Q: The target is a rubrerythrin diiron-binding domain-containing protein from Nitrospinaceae.

Target sequence: MDTGEETKATIQARLRILNKSLVSEENSVQYYQTLMDNTPSDSGEKTGERRMYADLQTEEKKHVEVIRGMITHWENQLKAMD

Starting minibinder: MSEIERLLRVEVVPYDAAPDFIVGRVILGGIPLTPLPQKKEPGVSDEEIARKIIEKAVAHAKDFLN

The two are predicted to dock like this:
């Protein structure tokens, strides 16, 4: 529903998941770089495939920034409860 | 298990620039996870490919929740 029932424990649980997600998304940025490096644009099919990996990598970089913002938000909420 | 069913959203769509692929876009509890591109295989329906993508997404979600 809403966030009116947050406790230190629920915020810490959110932060654990967010930190796992941040690592996963950062690894995915590198993963897509590796896929692009192994997909030279030497045909129409490979050009399309490489572009897909580049677009997905760009999305992952945006996801990293969103997740970092969420982490900062919940870290600040946790500090406010001290 | 029921928590995953409530929190996990997977959108399975083709990708215009690479028509040989279907992409699973995965969100868990409002958190975007790594997209799952899957190359189409001859003789395998889009529905079966989508099922495989959803199975991978569920496995990833279990990892994050435990």
């Amino acid at each position: 529903m809403d966030t009116g029932e947050e406790t230190k424990a629920t915020i810490q649980a959110r932060l654990r998941i967010l930190n796992k997600s941040l690592v996963s998304e950062e690894n995915s940025v590198q993963y897509y770089q590796t896929l692009m490096d192994n997909t030279p644009s030497d045909s129409g099919e490979k050009t399309g495939e490489r572009r897909m990996y580049a677009d997905l990598q760009t999305e992952e970089k945006k996801h990293v920034e969103v997740i970092r913002g969420m982490i900062t938000h919940w870290e600040n909420q946790l500090k406010a409860m001290d | 298990m029921s928590e995953i069913e409530r929190l996990l959203r997977v959108e399975v769509v083709p990708y215009d620039a690479a028509p040989d692929f279907i992409v699973g876009r995965v969100i868990l509890g409002g958190i975007p996870l790594t997209p799952l591109p899957q190359k189409k295989e001859p003789g395998v329906s889009d529905e079966e490919i989508a099922r495989k993508i959803i199975e991978k997404a569920v496995a990833h979600a279990k990892d994050f929740l435990n």

A: All structures and binding changes described here are computational predictions, not measurements.

Q: What does I31K, in a binder loop, do?

A: The mutant is predicted to bind worse. Binder Ile31 rests against the target's Leu18 and Ile67, and with lysine the binder cannot be placed reliably. A charge probably suits that hydrophobic patch poorly. The starting design remains the incumbent.

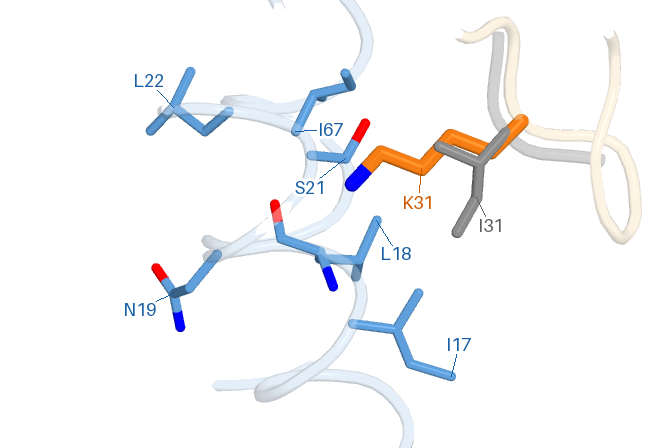
I31K is overlaid on the incumbent's pose, with the old side chain gray, the new one orange and target residues, including Leu18 and Ile67, blue. Each close-up shows one of several predicted models, with close polar atoms joined by dashes; some don't hold up in repeat predictions, and the text doesn't count them.

Q: And F21I, on the binder's second strand?

A: It comes out far behind in the prediction. Binder Phe21 lies against target Glu49 and Met52, while the mutant has no dependable docked position. A branched side chain may be a poor substitute for the broad, flat ring.

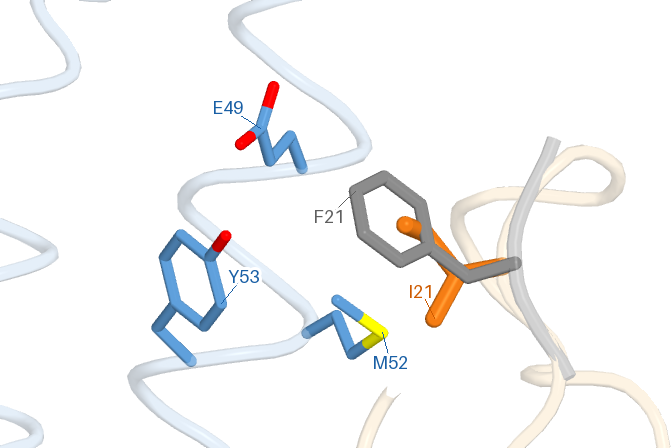
F21I is overlaid on the incumbent's pose beside target Glu49, Met52 and Tyr53.

Q: How does the loop replacement P32N fare?

A: Predicted binding is about the same, so the incumbent stays. Asparagine keeps proline's contact with target His63. Binder Thr34 and Pro37 gain packing against target Tyr32, and binder Phe64 a backbone hydrogen bond with target Lys20. However, binder Ile31 leaves its hydrophobic patch and Thr34 loses its backbone bond to target Glu25, so the changes may cancel.

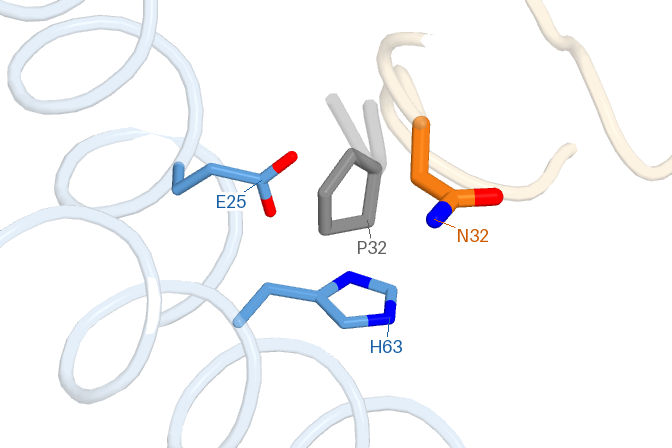
P32N is shown with target Glu25 and His63.

Q: What about A17D, in another loop?

A: It comes out level in the prediction and is not kept. Binder Ala17 only grazes target Gly48 and Arg51. Aspartate forms a salt bridge with that arginine but also sits near target Asp55, whose like charge may offset the attraction.

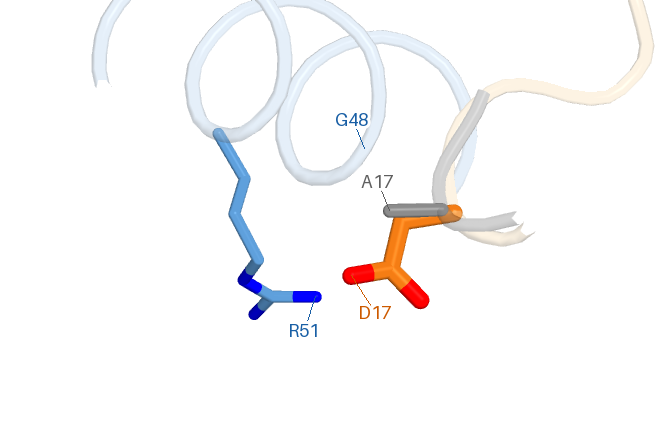
A17D is shown with target Gly48 and Arg51.

Q: What happens with an aromatic ring at binder position 32, P32Y?

A: The modelled interaction hardly changes, and proline stays. Tyrosine also leans on target His63. As with asparagine, the binder gains contacts with target Tyr32 and Lys20 while losing the Ile31 packing and Thr34's backbone bond. Position 32 seems to tolerate quite different side chains.

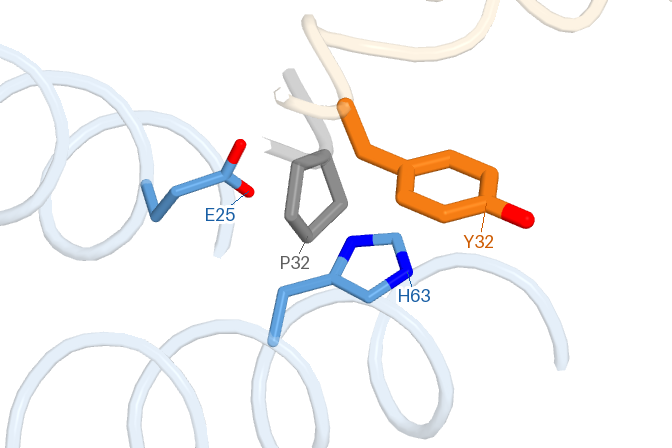
P32Y is shown with target Glu25 and His63.

Q: And F21V with V23I, both on the second strand?

A: The pair is predicted to bind worse. In the incumbent, Phe21 covers target Glu49 and Met52, and Val23 just brushes target Met52 and Leu56. The mutant's placement is uncertain. Losing the ring is a plausible cause, given F21I, but this pair cannot separate the two effects.

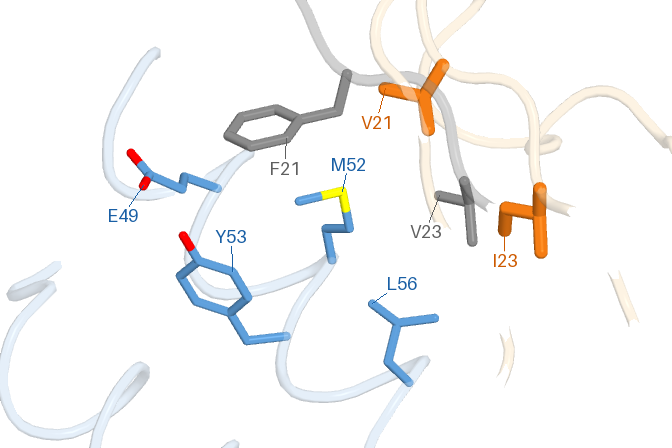
F21V and V23I are shown with target Glu49, Met52, Tyr53 and Leu56.

Q: What does F64I do in the binder's second helix?

A: The modelled interaction gets much stronger, and this mutant becomes the incumbent. Binder Phe64 touches target Lys20 and Ser21, whereas isoleucine keeps only Lys20. The gains lie elsewhere: binder Pro32 reaches target Val66, binder Pro37 meets target Tyr32, and binder His60 hydrogen-bonds to target Ser24. The smaller side chain may let the binder settle more snugly.

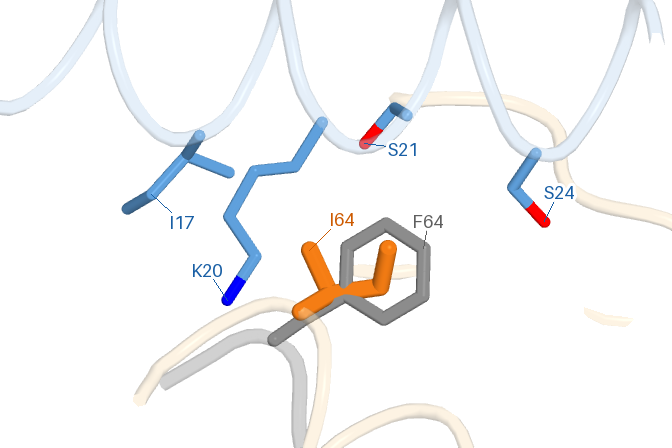
F64I is shown with target Ile17, Lys20, Ser21 and Ser24.

Q: How about H60S, in the same helix?

A: It falls behind the new incumbent in the prediction. Binder His60's hydrogen bond to target Ser24 disappears, and serine finds no lasting partner, probably because it is too short. Binder Thr34 picks up packing against target Tyr32, apparently without making up the loss.

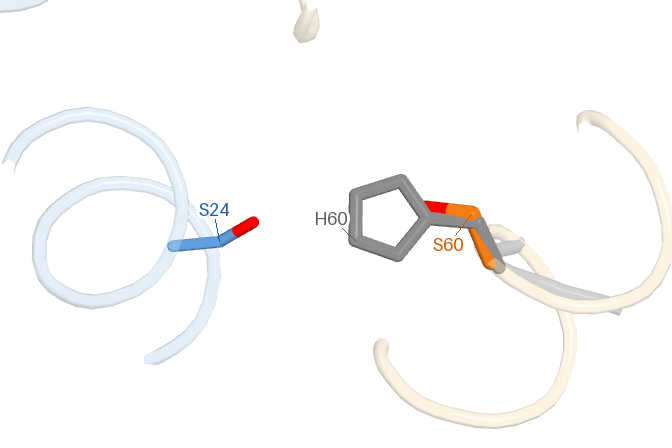
H60S is shown with target Ser24.

Q: What comes of I22L on the second strand together with T34P in a loop?

A: This mutant is predicted to bind better, and both replacements are carried forward. Binder Thr34 makes a backbone hydrogen bond with target Glu25 and a hydrogen bond with target Ser28. Proline trades these for packing against both residues and target Glu60, while binder Asn66 gains a backbone bond with target Lys20. Binder position 22 has no persistent target contact in either form. Proline may steady the loop, but neither replacement can take the credit alone.

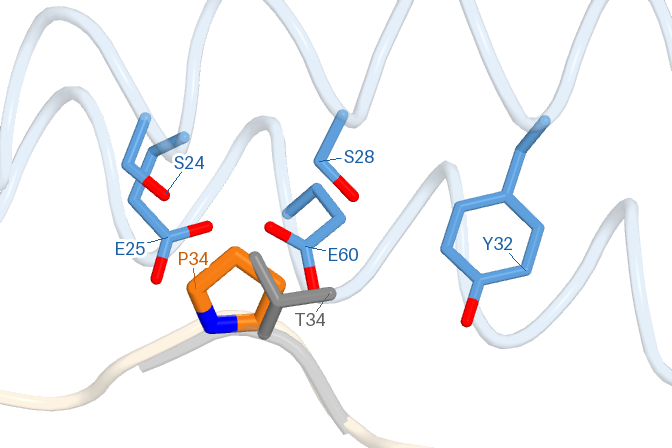
T34P is shown with target Ser24, Glu25, Ser28, Tyr32 and Glu60.

Q: And P35T, next along that loop?

A: It comes out ahead in the prediction and takes over as incumbent. Like proline, threonine touches target Leu56 and makes a backbone hydrogen bond with target Tyr32. It adds side-chain hydrogen bonds to target Tyr32 and Glu60, plus a backbone bond with Glu60. Threonine's hydroxyl and backbone NH, which proline lacks, seem to suit this partly polar spot, even though packing against Glu60 and binder Asn66's bond to target Lys20 are lost.

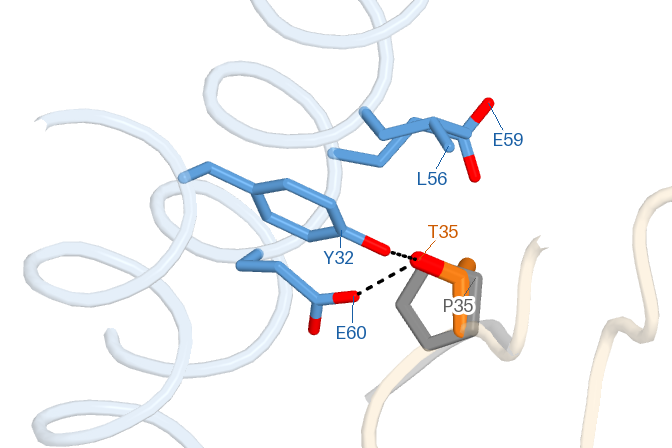
P35T is shown with target Tyr32, Leu56, Glu59 and Glu60.

Q: What about the neighboring loop replacements G30Y and I31F?

A: The modelled interaction gets much weaker. Binder Gly30 skims target Met70, and binder Ile31 fits against target Leu18 and Ile67. With both rings added, no trustworthy bound arrangement emerges. Crowding or the loss of glycine's flexibility could be responsible, and neither replacement can be singled out.

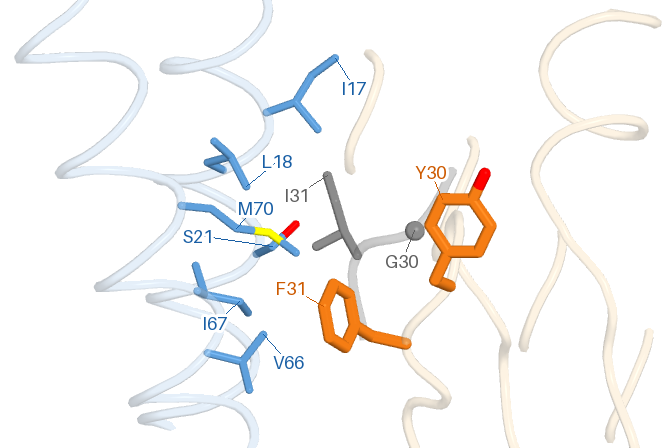
G30Y and I31F are overlaid on the incumbent's pose near target Leu18, Ile67 and Met70.

Q: How do L33H in the loop and P37I on the third strand fare together?

A: They are predicted to bind worse. Binder Leu33 has only glancing contacts, while histidine hydrogen-bonds to target Ser21. Binder Ala18 also gains contact with target Glu49. But binder Pro37 nestles among target Tyr32, Met52 and Leu56, and isoleucine exchanges these for target Tyr53. That loss may outweigh the gains, although histidine could also contribute.

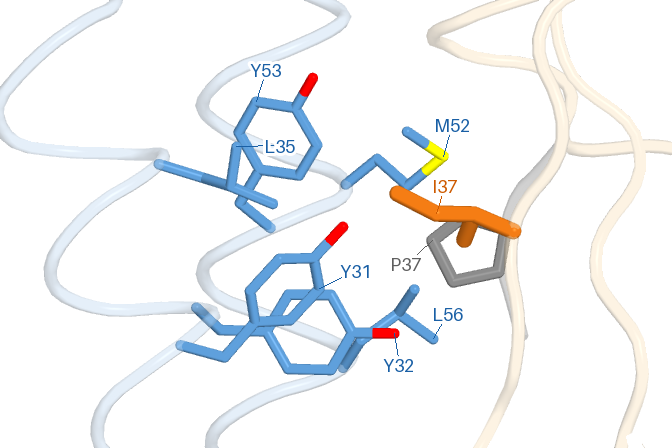
P37I is shown with target residues including Tyr32, Met52, Tyr53 and Leu56.

Q: What does the loop replacement A18L do?

A: It lands far behind in the prediction. Binder Ala18 sits against target Met52, and with leucine the binder's position becomes uncertain. There may be room for a methyl group and little more.

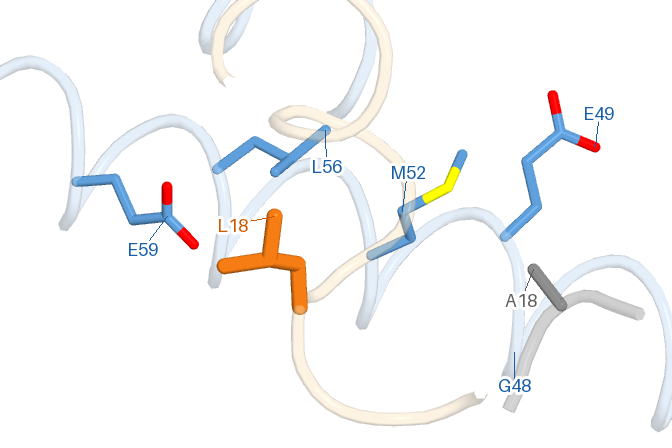
A18L is overlaid on the incumbent's pose near target Gly48, Glu49 and Met52.

Q: And F21V by itself?

A: The modelled interaction gets weaker. Valine retains target Met52 but loses target Glu49. Binder Ala18 and Val23 also slip off target Met52 and Leu56, respectively, although binder Asp20 escapes the like charge of target Glu45. The ring appears to help seat this region. The contacts do not explain why isoleucine, in the starting design, carries a larger predicted penalty than valine does here.

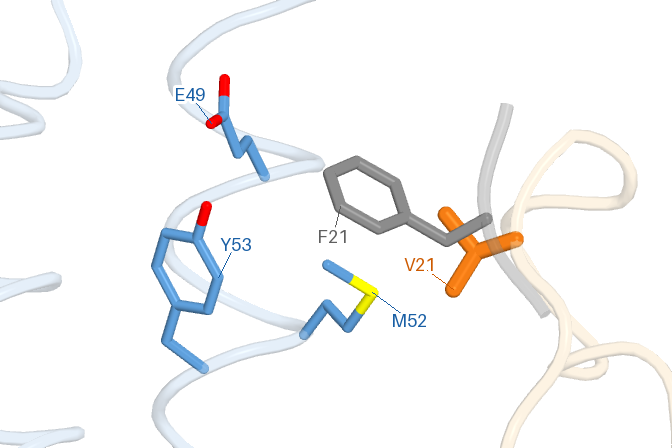
F21V is shown with target Glu49, Met52 and Tyr53.

Q: What happens when Y15R, in a loop, is combined with I64V in the second helix?

A: Predicted binding stays about level, so neither is kept. Binder Tyr15 touches target Met52 and hydrogen-bonds to target Asp55. Arginine keeps the Met52 contact and forms salt bridges with target Asp55 and Glu59. At binder position 64, valine meets target Ile17 instead of Lys20. Binder Ala17 and Thr35 gain packing, while binder Pro37 loses Met52. The replacements could each be neutral or could offset one another.

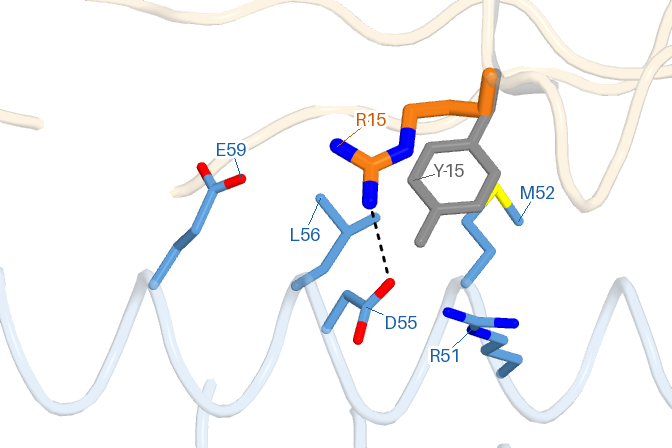
Y15R is shown with target residues including Met52, Asp55 and Glu59.

Q: How does A17T do in that loop?

A: It ties with the incumbent in the prediction, and alanine stays. Where alanine makes only light contact, threonine rests against target Gly48 and Arg51 and hydrogen-bonds to the Gly48 backbone. As with aspartate, extra contacts here seem to bring little net benefit.

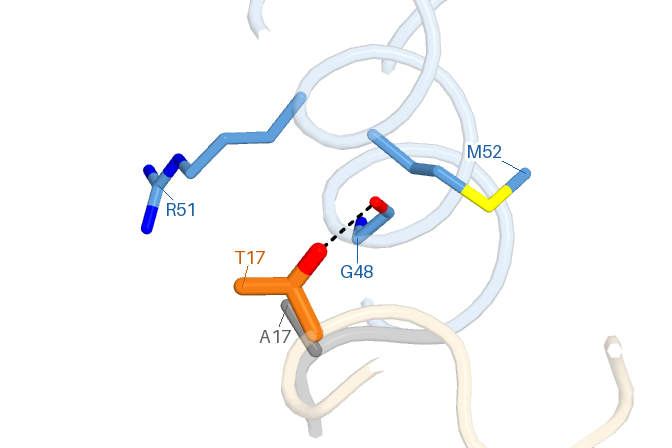
A17T is shown with target Gly48, Arg51 and Met52.

Q: And L65M, in the second helix?

A: The modelled interaction is essentially unchanged, and the incumbent stands. Binder Leu65 lies against target Ile17, whereas methionine merely grazes target Arg16. That suggests the leucine contact is not critical.

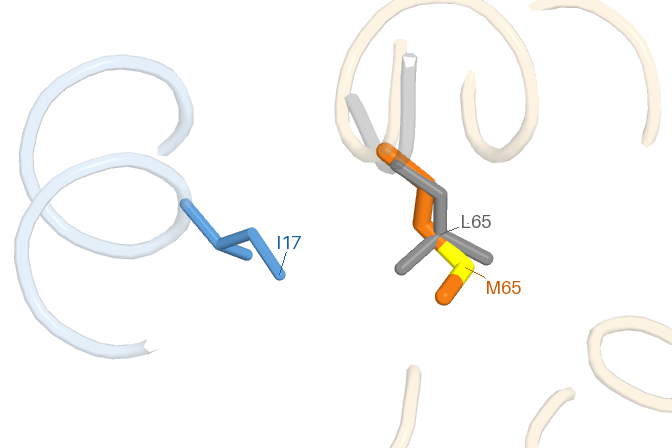
L65M is shown with target Ile17.

Q: Which design is best overall?

A: The one carrying I22L, T34P, P35T and F64I. It is predicted to bind far better than the start, with a confidently modelled interface.

Final sequence: MSEIERLLRVEVVPYDAAPDFLVGRVILGGIPLPTLPQKKEPGVSDEEIARKIIEKAVAHAKDILN

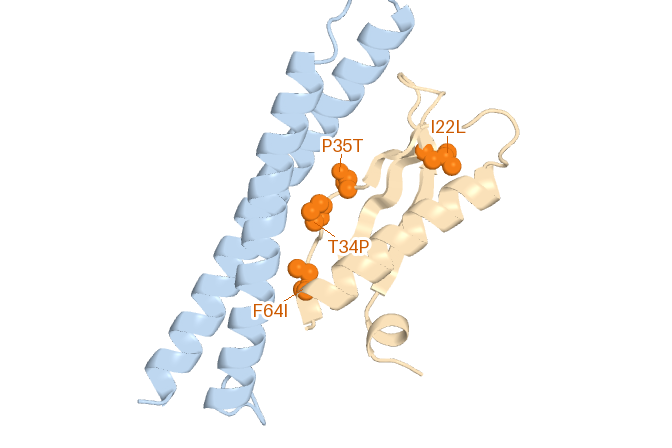
The final complex is shown with the target pale blue, the binder pale orange and the side chains that differ from the start as orange spheres.

Q: What does this target want from a binder?

A: The predictions favor closely fitted hydrophobic side chains. Around target Met52 and Leu56, that means an aromatic Phe21, a small Ala18 and a compact Pro37 on the binder, with Val23 alongside. Binder Ile31 suits target Leu18 and Ile67, and beside target Lys20, binder position 64 does better with isoleucine than phenylalanine.

They also favor well-placed hydrogen bonds: binder Thr35 to target Tyr32 and Glu60, and binder His60 to target Ser24. Binder Pro34 is supported as a pair with Leu22. Binder Tyr15 and Arg25 meet target Asp55 and Glu59, though their individual worth is not isolated.

Binder positions 17, 32 and 65 look tolerant. The predictions argue against removing the ring at 21, enlarging 18, putting lysine at 31 or shortening 60, and against the pairs G30Y with I31F and L33H with P37I.